User: The target is the core-binding (CB) domain-containing protein from a Bacillota bacterium: MTVRGKVHFLTAYIEFLLDEGIKSEEYYLADASRFLRFLLTRVEQGDVQAFVEKFSPSYQKRLRRTLRKFYTFARKELQITNKVLEEI

The starting antibody Fv, numbered sequentially along its heavy (HC) and light (LC) chains, is: VH: EVKLEESGGGLVQPGRSMKLSCVASGFPFSLFSMNWVRQSPEKGLEWIAQILTKIFNYETYYSDSVKGRFTISRDDSKSSVYLQMKNLRSEDMGIYYCTWESFKGLNWGQGTSVTVSS VL: DVVMTQTPLSLPVSLGDQASISCRSSQSLENENGLIFLHWYLQKPGQSPKLLIHRVSNRASGVPDRFSGSGSGTDFTLKISRVEAEDLGVYFCSQDQHIEITFGGGTKLELK

Backbone model:
Amino acid sequence: MTVRGKVHFLTAYIEFLLDEGIKSEEYYLADASRFLRFLLTRVEQGDVQAFVEKFSPSYQKRLRRTLRKFYTFARKELQITNKVLEEI
Amino acid sequence: EVKLEESGGGLVQPGRSMKLSCVASGFPFSLFSMNWVRQSPEKGLEWIAQILTKIFNYETYYSDSVKGRFTISRDDSKSSVYLQMKNLRSEDMGIYYCTWESFKGLNWGQGTSVTVSS
Amino acid sequence: DVVMTQTPLSLPVSLGDQASISCRSSQSLENENGLIFLHWYLQKPGQSPKLLIHRVSNRASGVPDRFSGSGSGTDFTLKISRVEAEDLGVYFCSQDQHIEITFGGGTKLELK
Repeated sequence: MTVRGKVHFLTAYIEFLLDEGIKSEEYYLADASRFLRFLLTRVEQGDVQAFVEKFSPSYQKRLRRTLRKFYTFARKELQITNKVLEEI
Repeated sequence: EVKLEESGGGLVQPGRSMKLSCVASGFPFSLFSMNWVRQSPEKGLEWIAQILTKIFNYETYYSDSVKGRFTISRDDSKSSVYLQMKNLRSEDMGIYYCTWESFKGLNWGQGTSVTVSS
Repeated sequence: DVVMTQTPLSLPVSLGDQASISCRSSQSLENENGLIFLHWYLQKPGQSPKLLIHRVSNRASGVPDRFSGSGSGTDFTLKISRVEAEDLGVYFCSQDQHIEITFGGGTKLELK
């Protein structure tokens, strides 16, 4: 994936989070920054399940729901196909 | 509400320098790439420069028409992007827009006018 | 650079007319996943450009459904089914699949 393609992908993710209502809490924006770093790694090298399992159980639950919503959106709107939805 | 406010334009003599500023609010500025785009009657809309985010090490890109003369920079703590313009020419005259880069395309400020005249 | 060619340069209309604006790119605007990064902007008199249509056919928030975009390959079209006074201004197509970002020359929609 080119630099331009990575910029488009990560920008789409940020906008998805904003559309889901992040604008009421800066906390989600800090999570989005951390998650964007993981997402870049996942496109190239990472394992989504291993990433999620690094966090507290309560945060894991929220993160899994956010990831499922994002990859459902990405499959539909960005035409990205991968096994993330099957693994979480 | 998203807001981009450019400033620093005005009248400048050929060969001189000028620095444009843009202050952003209403969105998480540090997570989005920023561009400068100018508009002139002769050339229409012309993309000038881009600066990426921290994740991309603030990498910069320039149109060939300004490379070596203009420098884009940003200060995420001030939600600001800048354009340092050196050795200005008459063909640099126009309205300069600050834009933030959405997946849906560019979002534009109101513009600041640059007049290059002796 | 990707060259964006718009036609016509000027489009005189009466209110209520249908309008059609063409944009052609010198290169594919398609990414590896099949998404096409062709956008349309409207610049009303005295204002900055504002997003109208993104990625060929998706209307921006608040844009009425009388605006529609279409196209494939390197040929793209913006249509207005019934022109209203608020639609007058200059329309630009643009691509941001490639750096440098490039724009069409504009189409001025104006009253006859």

Model: All structures and outcomes here are computed predictions, untested by experiment.

User: The first variant has tyrosine in place of HC Leu31, phenylalanine in place of LC Asn33 and histidine in place of LC Phe37. On the target, the leucine touches Ile14, the asparagine grazes Leu78, Gln79 and Ile80, and the old phenylalanine meets His8. What happens?

Model: It is favored by the calculation and becomes the parent for further mutations. HC Tyr31 reaches target Ile14, Glu25 and Leu29, LC Phe33 meets target Met1, Phe9 and Ile80, and LC His37 keeps target His8. The added rings probably bury more nonpolar surface, though no mutation earns individual credit.

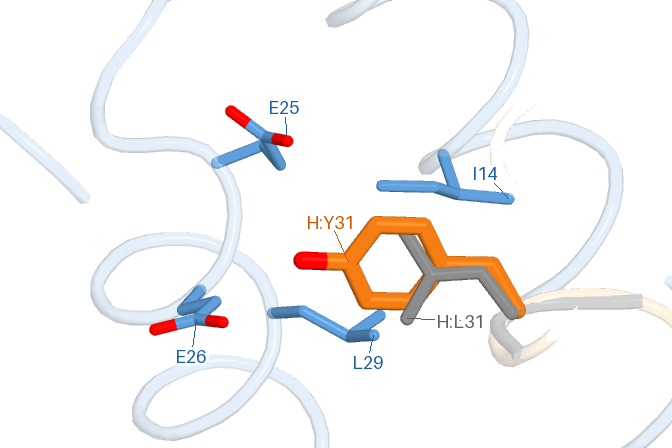
Tyrosine (orange) in place of HC Leu31 (gray, overlaid), with target Ile14, Glu25 and Leu29 (blue). Each close-up shows one of several predicted models, with close polar atoms joined by dashes; some don't hold up in repeat predictions, and the text doesn't count them.

User: What about glutamine in place of that HC Tyr31, with valine in place of HC Leu52, which touches target Val7?

Model: The calculation strongly disfavors it and finds no reliable pose. Both smaller side chains may sacrifice packing.

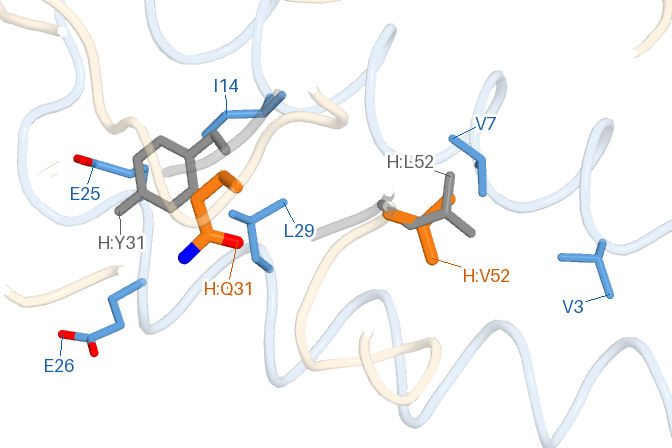
HC Gln31 and HC Val52, with target Val7, Ile14 and Glu25.

User: Consider tyrosine in place of HC Ser33, valine in place of HC Ile55 and glycine in place of HC Ser102. The originals respectively graze target Val7, contact target Leu29 and Ser33, and hydrogen-bond to target Glu15.

Model: This variant is strongly disfavored. The tyrosine hydrogen-bonds to target Val7's backbone, but valine and glycine hardly reach the target, and those losses probably outweigh the gain.

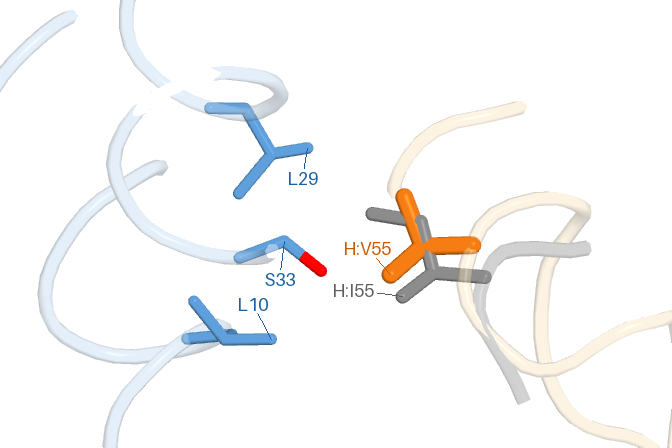
Valine in place of HC Ile55, with target Leu29 and Ser33.

User: And serine in place of HC Phe103, with asparagine in place of LC Asp96? The phenylalanine contacts target His8, Ala12 and Leu78, and its backbone bonds to Glu15. The aspartate's backbone bonds to target Arg4 and His8.

Model: The pair is favored, making a new parent. The backbone hydrogen bonds persist, and the serine keeps target Ala12 while adding a bond to Glu15, which HC Ser102 releases. HC Gln50 and LC Ile99 now engage target Arg4. A small hydroxyl group may suit the glutamate's surroundings, although the mutations are not separated.

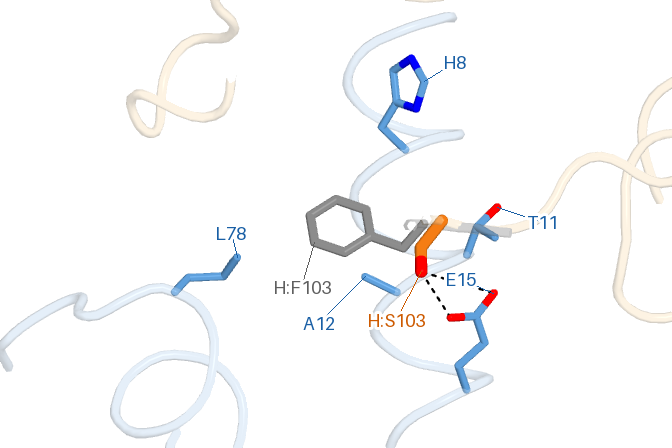
Serine in place of HC Phe103, with target Ala12 and Glu15.

User: HC Tyr31 now also hydrogen-bonds to target Glu25. What about histidine in its place, with methionine in place of HC Leu52, against target Val7?

Model: That is strongly disfavored by the calculation. No dependable pose emerges, so contacts cannot explain why.

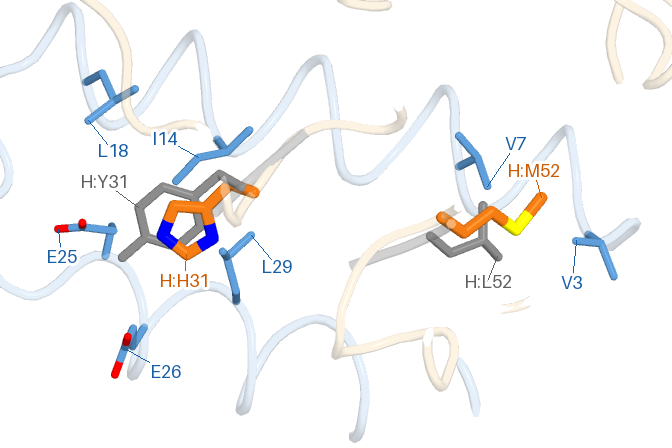
HC His31 and HC Met52, with target Val7, Ile14 and Glu25.

User: Suppose that methionine comes with histidine in place of HC Ser103 and methionine in place of LC Phe33. The serine holds target Ala12 and Glu15; the phenylalanine touches target Met1, Phe9, Leu40 and Ile80.

Model: The calculation disfavors it. HC Met52 adds target Val3, and HC His103 adds target Thr11 while keeping the Glu15 bonds, but LC Met33 loses target Met1. A flexible chain may cover that patch less well than a ring.

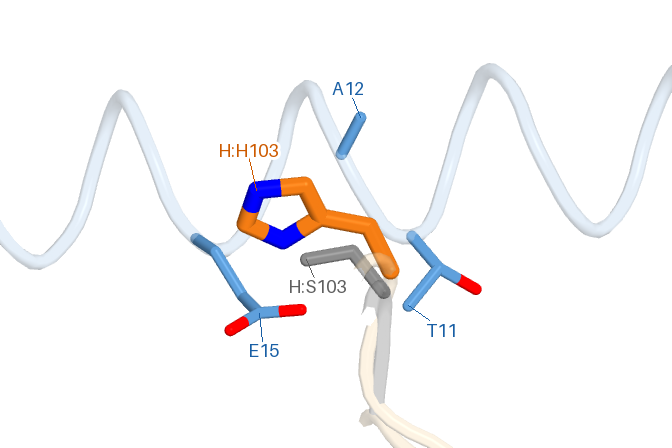
Histidine in place of HC Ser103, with target Thr11, Ala12 and Glu15.

User: Target Arg4 hydrogen-bonds to HC Gln50 and forms a salt bridge with HC Glu101. What about tyrosine in place of the glutamine and aspartate in place of the glutamate?

Model: The variant is strongly disfavored and lacks a convincing pose. Tyrosine may crowd the arginine, or aspartate may fall short of it.

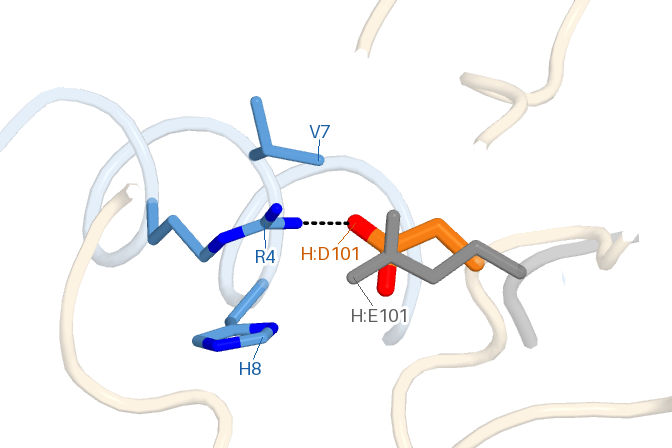
Aspartate in place of HC Glu101, with target Arg4, Val7 and His8.

User: How does histidine in place of HC Tyr31 fare with proline in place of LC Ile99, which rests against target Arg4?

Model: It is disfavored. Histidine keeps target Ile14 and the Glu25 bond but loses Leu29, while target Arg4 loses both LC position 99 and HC Gln50. Either site could be responsible.

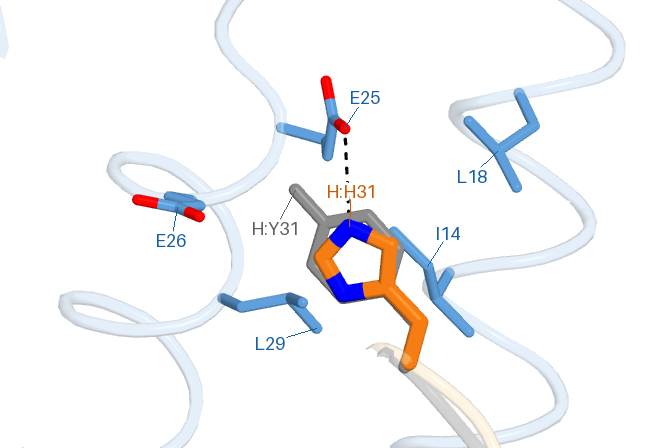
Histidine in place of HC Tyr31, with target Ile14, Glu25 and Leu29.

User: Take aspartate in place of HC Ser102, serine in place of LC His98 and valine in place of LC Ile99. The old serine grazes target Thr11 and Glu15; the histidine brushes target Arg4, the isoleucine's partner.

Model: The calculation strongly disfavors this. Despite new hydrogen bonds to target Arg4 and Thr2, the aspartate sits near target Glu15, where like charges probably repel. Valine also hardly reaches the arginine.

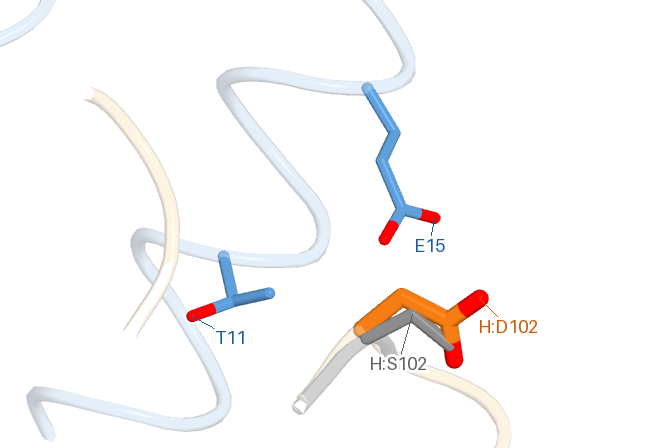
Aspartate in place of HC Ser102, with target Thr11 and Glu15.

User: What of phenylalanine in place of HC Tyr31, and arginine in place of LC Asn96, whose backbone bonds to target Arg4 and His8?

Model: It is strongly disfavored, with no trustworthy pose. Phenylalanine lacks the hydroxyl for target Glu25, and the new arginine may repel target Arg4.

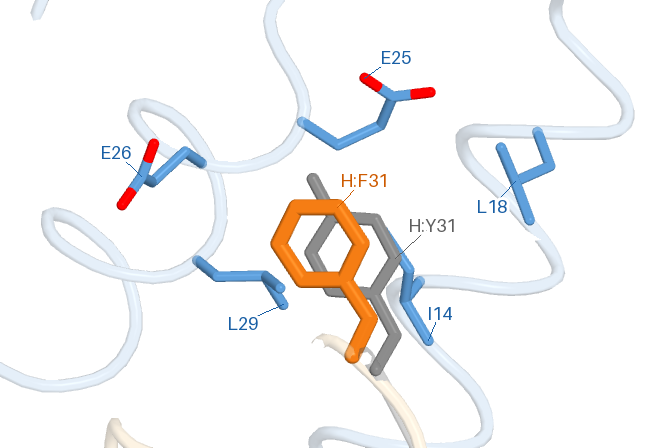
Phenylalanine in place of HC Tyr31, with target Ile14, Glu25 and Leu29.

User: And leucine in place of HC Ser102, beside target Glu15, with alanine in place of LC Phe33, on the patch around target Phe9?

Model: The calculation strongly disfavors the pair and cannot place the antibody reliably. Alanine probably uncovers the patch, while leucine may crowd the glutamate.

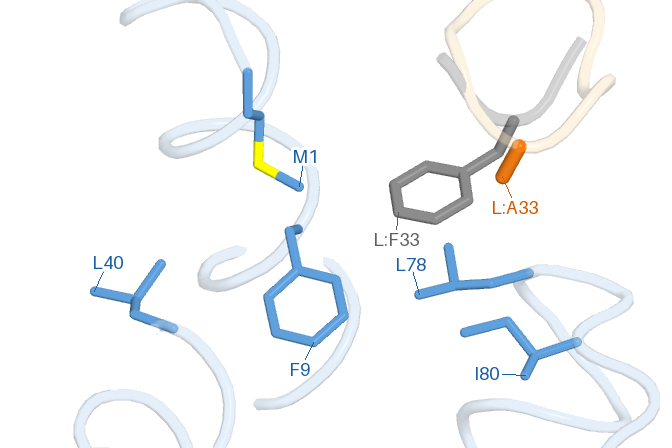
Alanine in place of LC Phe33, with target Met1, Phe9 and Leu40.

User: What about valine in place of HC Glu101 and serine in place of LC Asn96, both partners of target Arg4?

Model: This is strongly disfavored, and its pose is uncertain. Losing the salt bridge is a plausible cause, since serine could still offer backbone bonds.

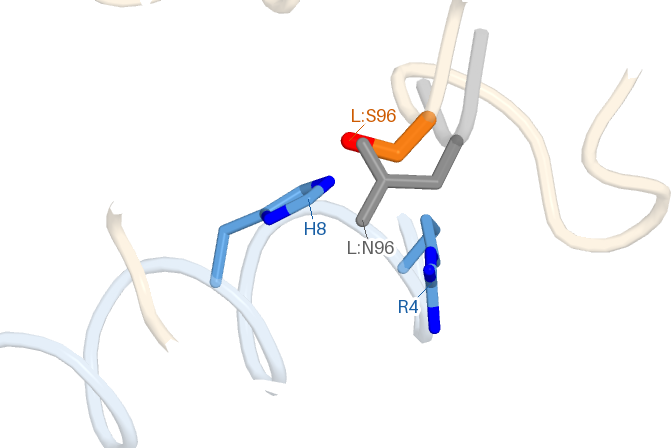
Serine in place of LC Asn96, with target Arg4 and His8.

User: HC Phe32 lies against target Thr11, Ile14 and Glu15. How does valine in its place fare, with leucine in place of HC Ser102?

Model: The variant is strongly disfavored by the calculation, without a settled pose. Valine may be too small to span that helical surface, though the leucine could also be responsible.

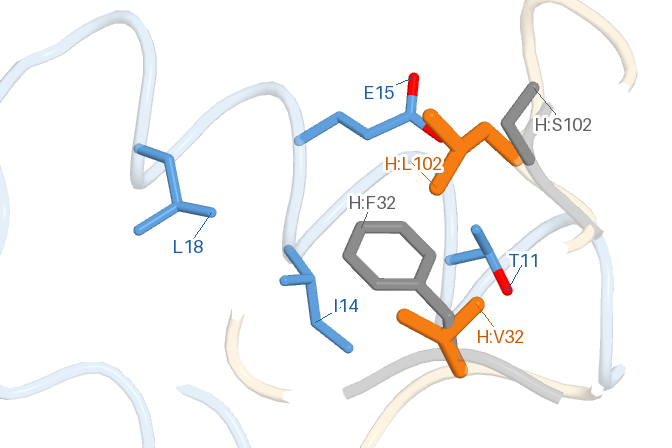
HC Val32 and HC Leu102, with target Thr11, Ile14 and Glu15.

User: Consider valine in place of HC Pro28, which touches target Leu18, and leucine in place of LC Glu32, which touches target Met1.

Model: The calculation strongly disfavors it. Valine keeps its contact and leucine only grazes the methionine, modest changes that do not explain so large a drop.

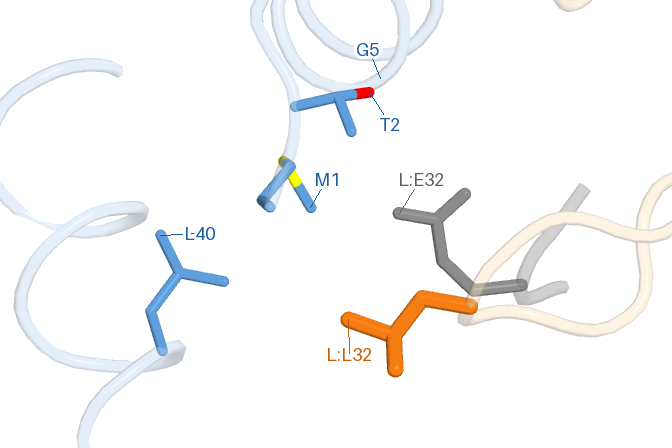
Leucine in place of LC Glu32, with target Met1 and Thr2.

User: What about serine in place of HC Tyr31, on target Ile14, Glu25 and Leu29, with asparagine in place of HC Ser102, near target Glu15?

Model: It is strongly disfavored. Serine retains only target Ile14, while asparagine's contacts stay marginal, suggesting that the missing tyrosine matters.

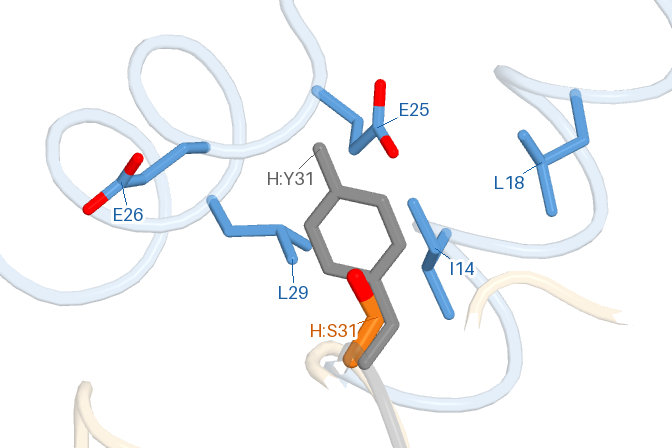
Serine in place of HC Tyr31, with target Ile14, Glu25 and Leu29.

User: And isoleucine in place of that tyrosine, with tyrosine in place of HC Phe56, which covers target Lys6, Val7 and Leu10?

Model: The calculation disfavors this variant. Isoleucine touches target Ile14 and Leu18 but misses Glu25 and Leu29. HC Tyr56 loses target Leu10, and HC Phe32 loses target Ile14, so thinner packing is a likely cause.

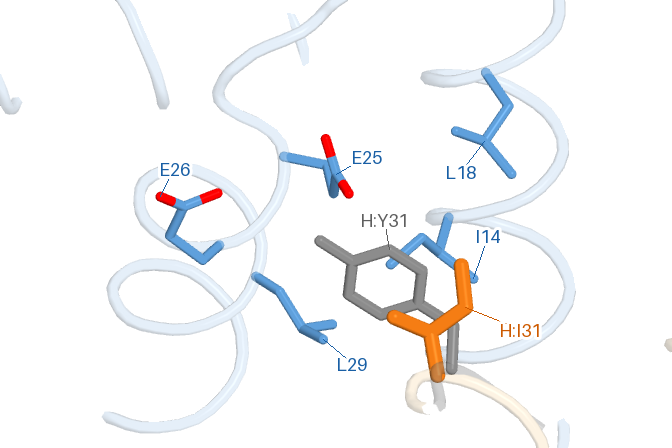
Isoleucine in place of HC Tyr31, with target Ile14, Leu18 and Glu25.

User: Around target Arg4, what about aspartate in place of HC Gln50, tryptophan in place of LC His98 and glutamate in place of LC Ile99?

Model: The combination is strongly disfavored. Aspartate forms a salt bridge with the arginine, but the other two only brush it. Adding acids where HC Glu101 already pairs with the charge may cost more than it returns.

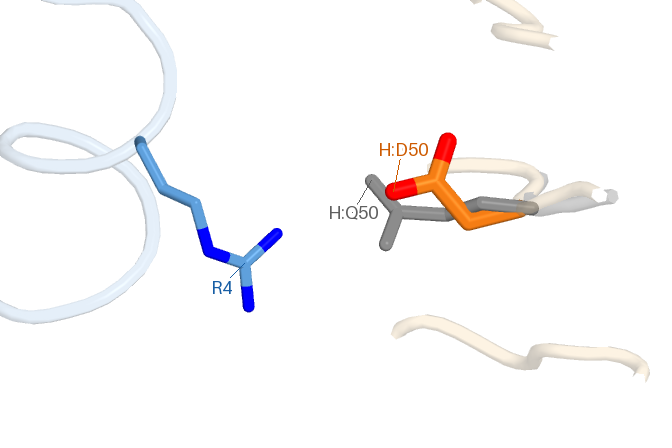
Aspartate in place of HC Gln50, with target Arg4.

User: What about tryptophan in place of LC Leu35, which grazes target Leu78, and threonine in place of LC Ile99, against target Arg4?

Model: This is favored by the calculation and becomes the parent. Tryptophan settles against target Phe9 and Ala12, LC Glu32 gains hydrogen bonds to target Thr2, and LC Phe33 adds target Gly5. Threonine scarcely reaches the arginine, so the large ring is the likelier contributor, though neither mutation appears alone.

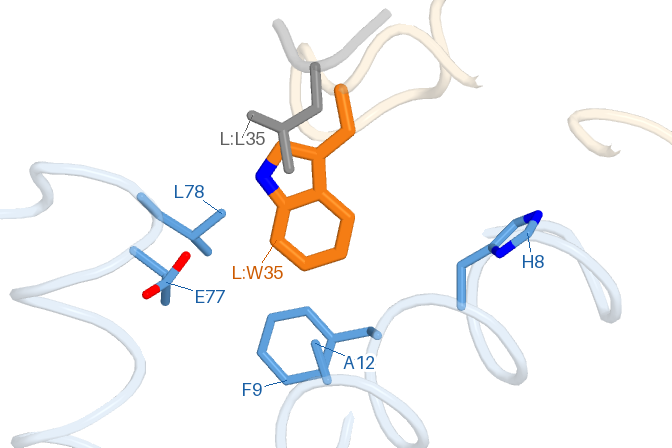
Tryptophan in place of LC Leu35, with target Phe9, Ala12 and Leu78.

User: Which design is best overall?

Model: That latest parent, which is strongly favored over the start. It carries HC Tyr31 and Ser103, plus LC Phe33, Trp35, His37, Asn96 and Thr99: VH: EVKLEESGGGLVQPGRSMKLSCVASGFPFSYFSMNWVRQSPEKGLEWIAQILTKIFNYETYYSDSVKGRFTISRDDSKSSVYLQMKNLRSEDMGIYYCTWESSKGLNWGQGTSVTVSS VL: DVVMTQTPLSLPVSLGDQASISCRSSQSLENEFGWIHLHWYLQKPGQSPKLLIHRVSNRASGVPDRFSGSGSGTDFTLKISRVEAEDLGVYFCSQNQHTEITFGGGTKLELK

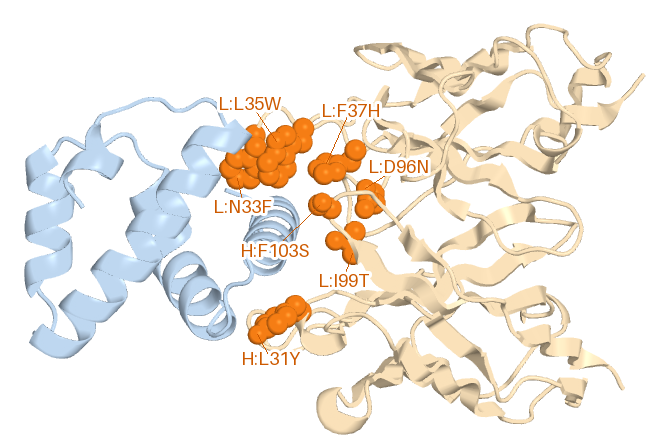
The final complex, with the target pale blue, the binder pale orange and mutated side chains as orange spheres.

User: What does this target want from a binder?

Model: The predictions favor aromatic rings on its nonpolar helical surfaces. HC Tyr31 spans target Ile14 and Leu29 while bonding to Glu25, HC Phe32 covers target Thr11 and Ile14, and HC Phe56 covers target Val7 and Leu10. LC Phe33 and Trp35 share target Phe9.

They also favor well-fitted polar partners for its charges: HC Glu101, HC Gln50 and the LC Asn96 backbone for target Arg4, and HC Ser103 for target Glu15, with a small, neutral serine kept at HC position 102.

Because the mutations come in groups, individual effects remain inferences, but the predictions argue against shrinking those rings, placing an acid beside target Glu15, or adding bulk or extra charges around target Arg4.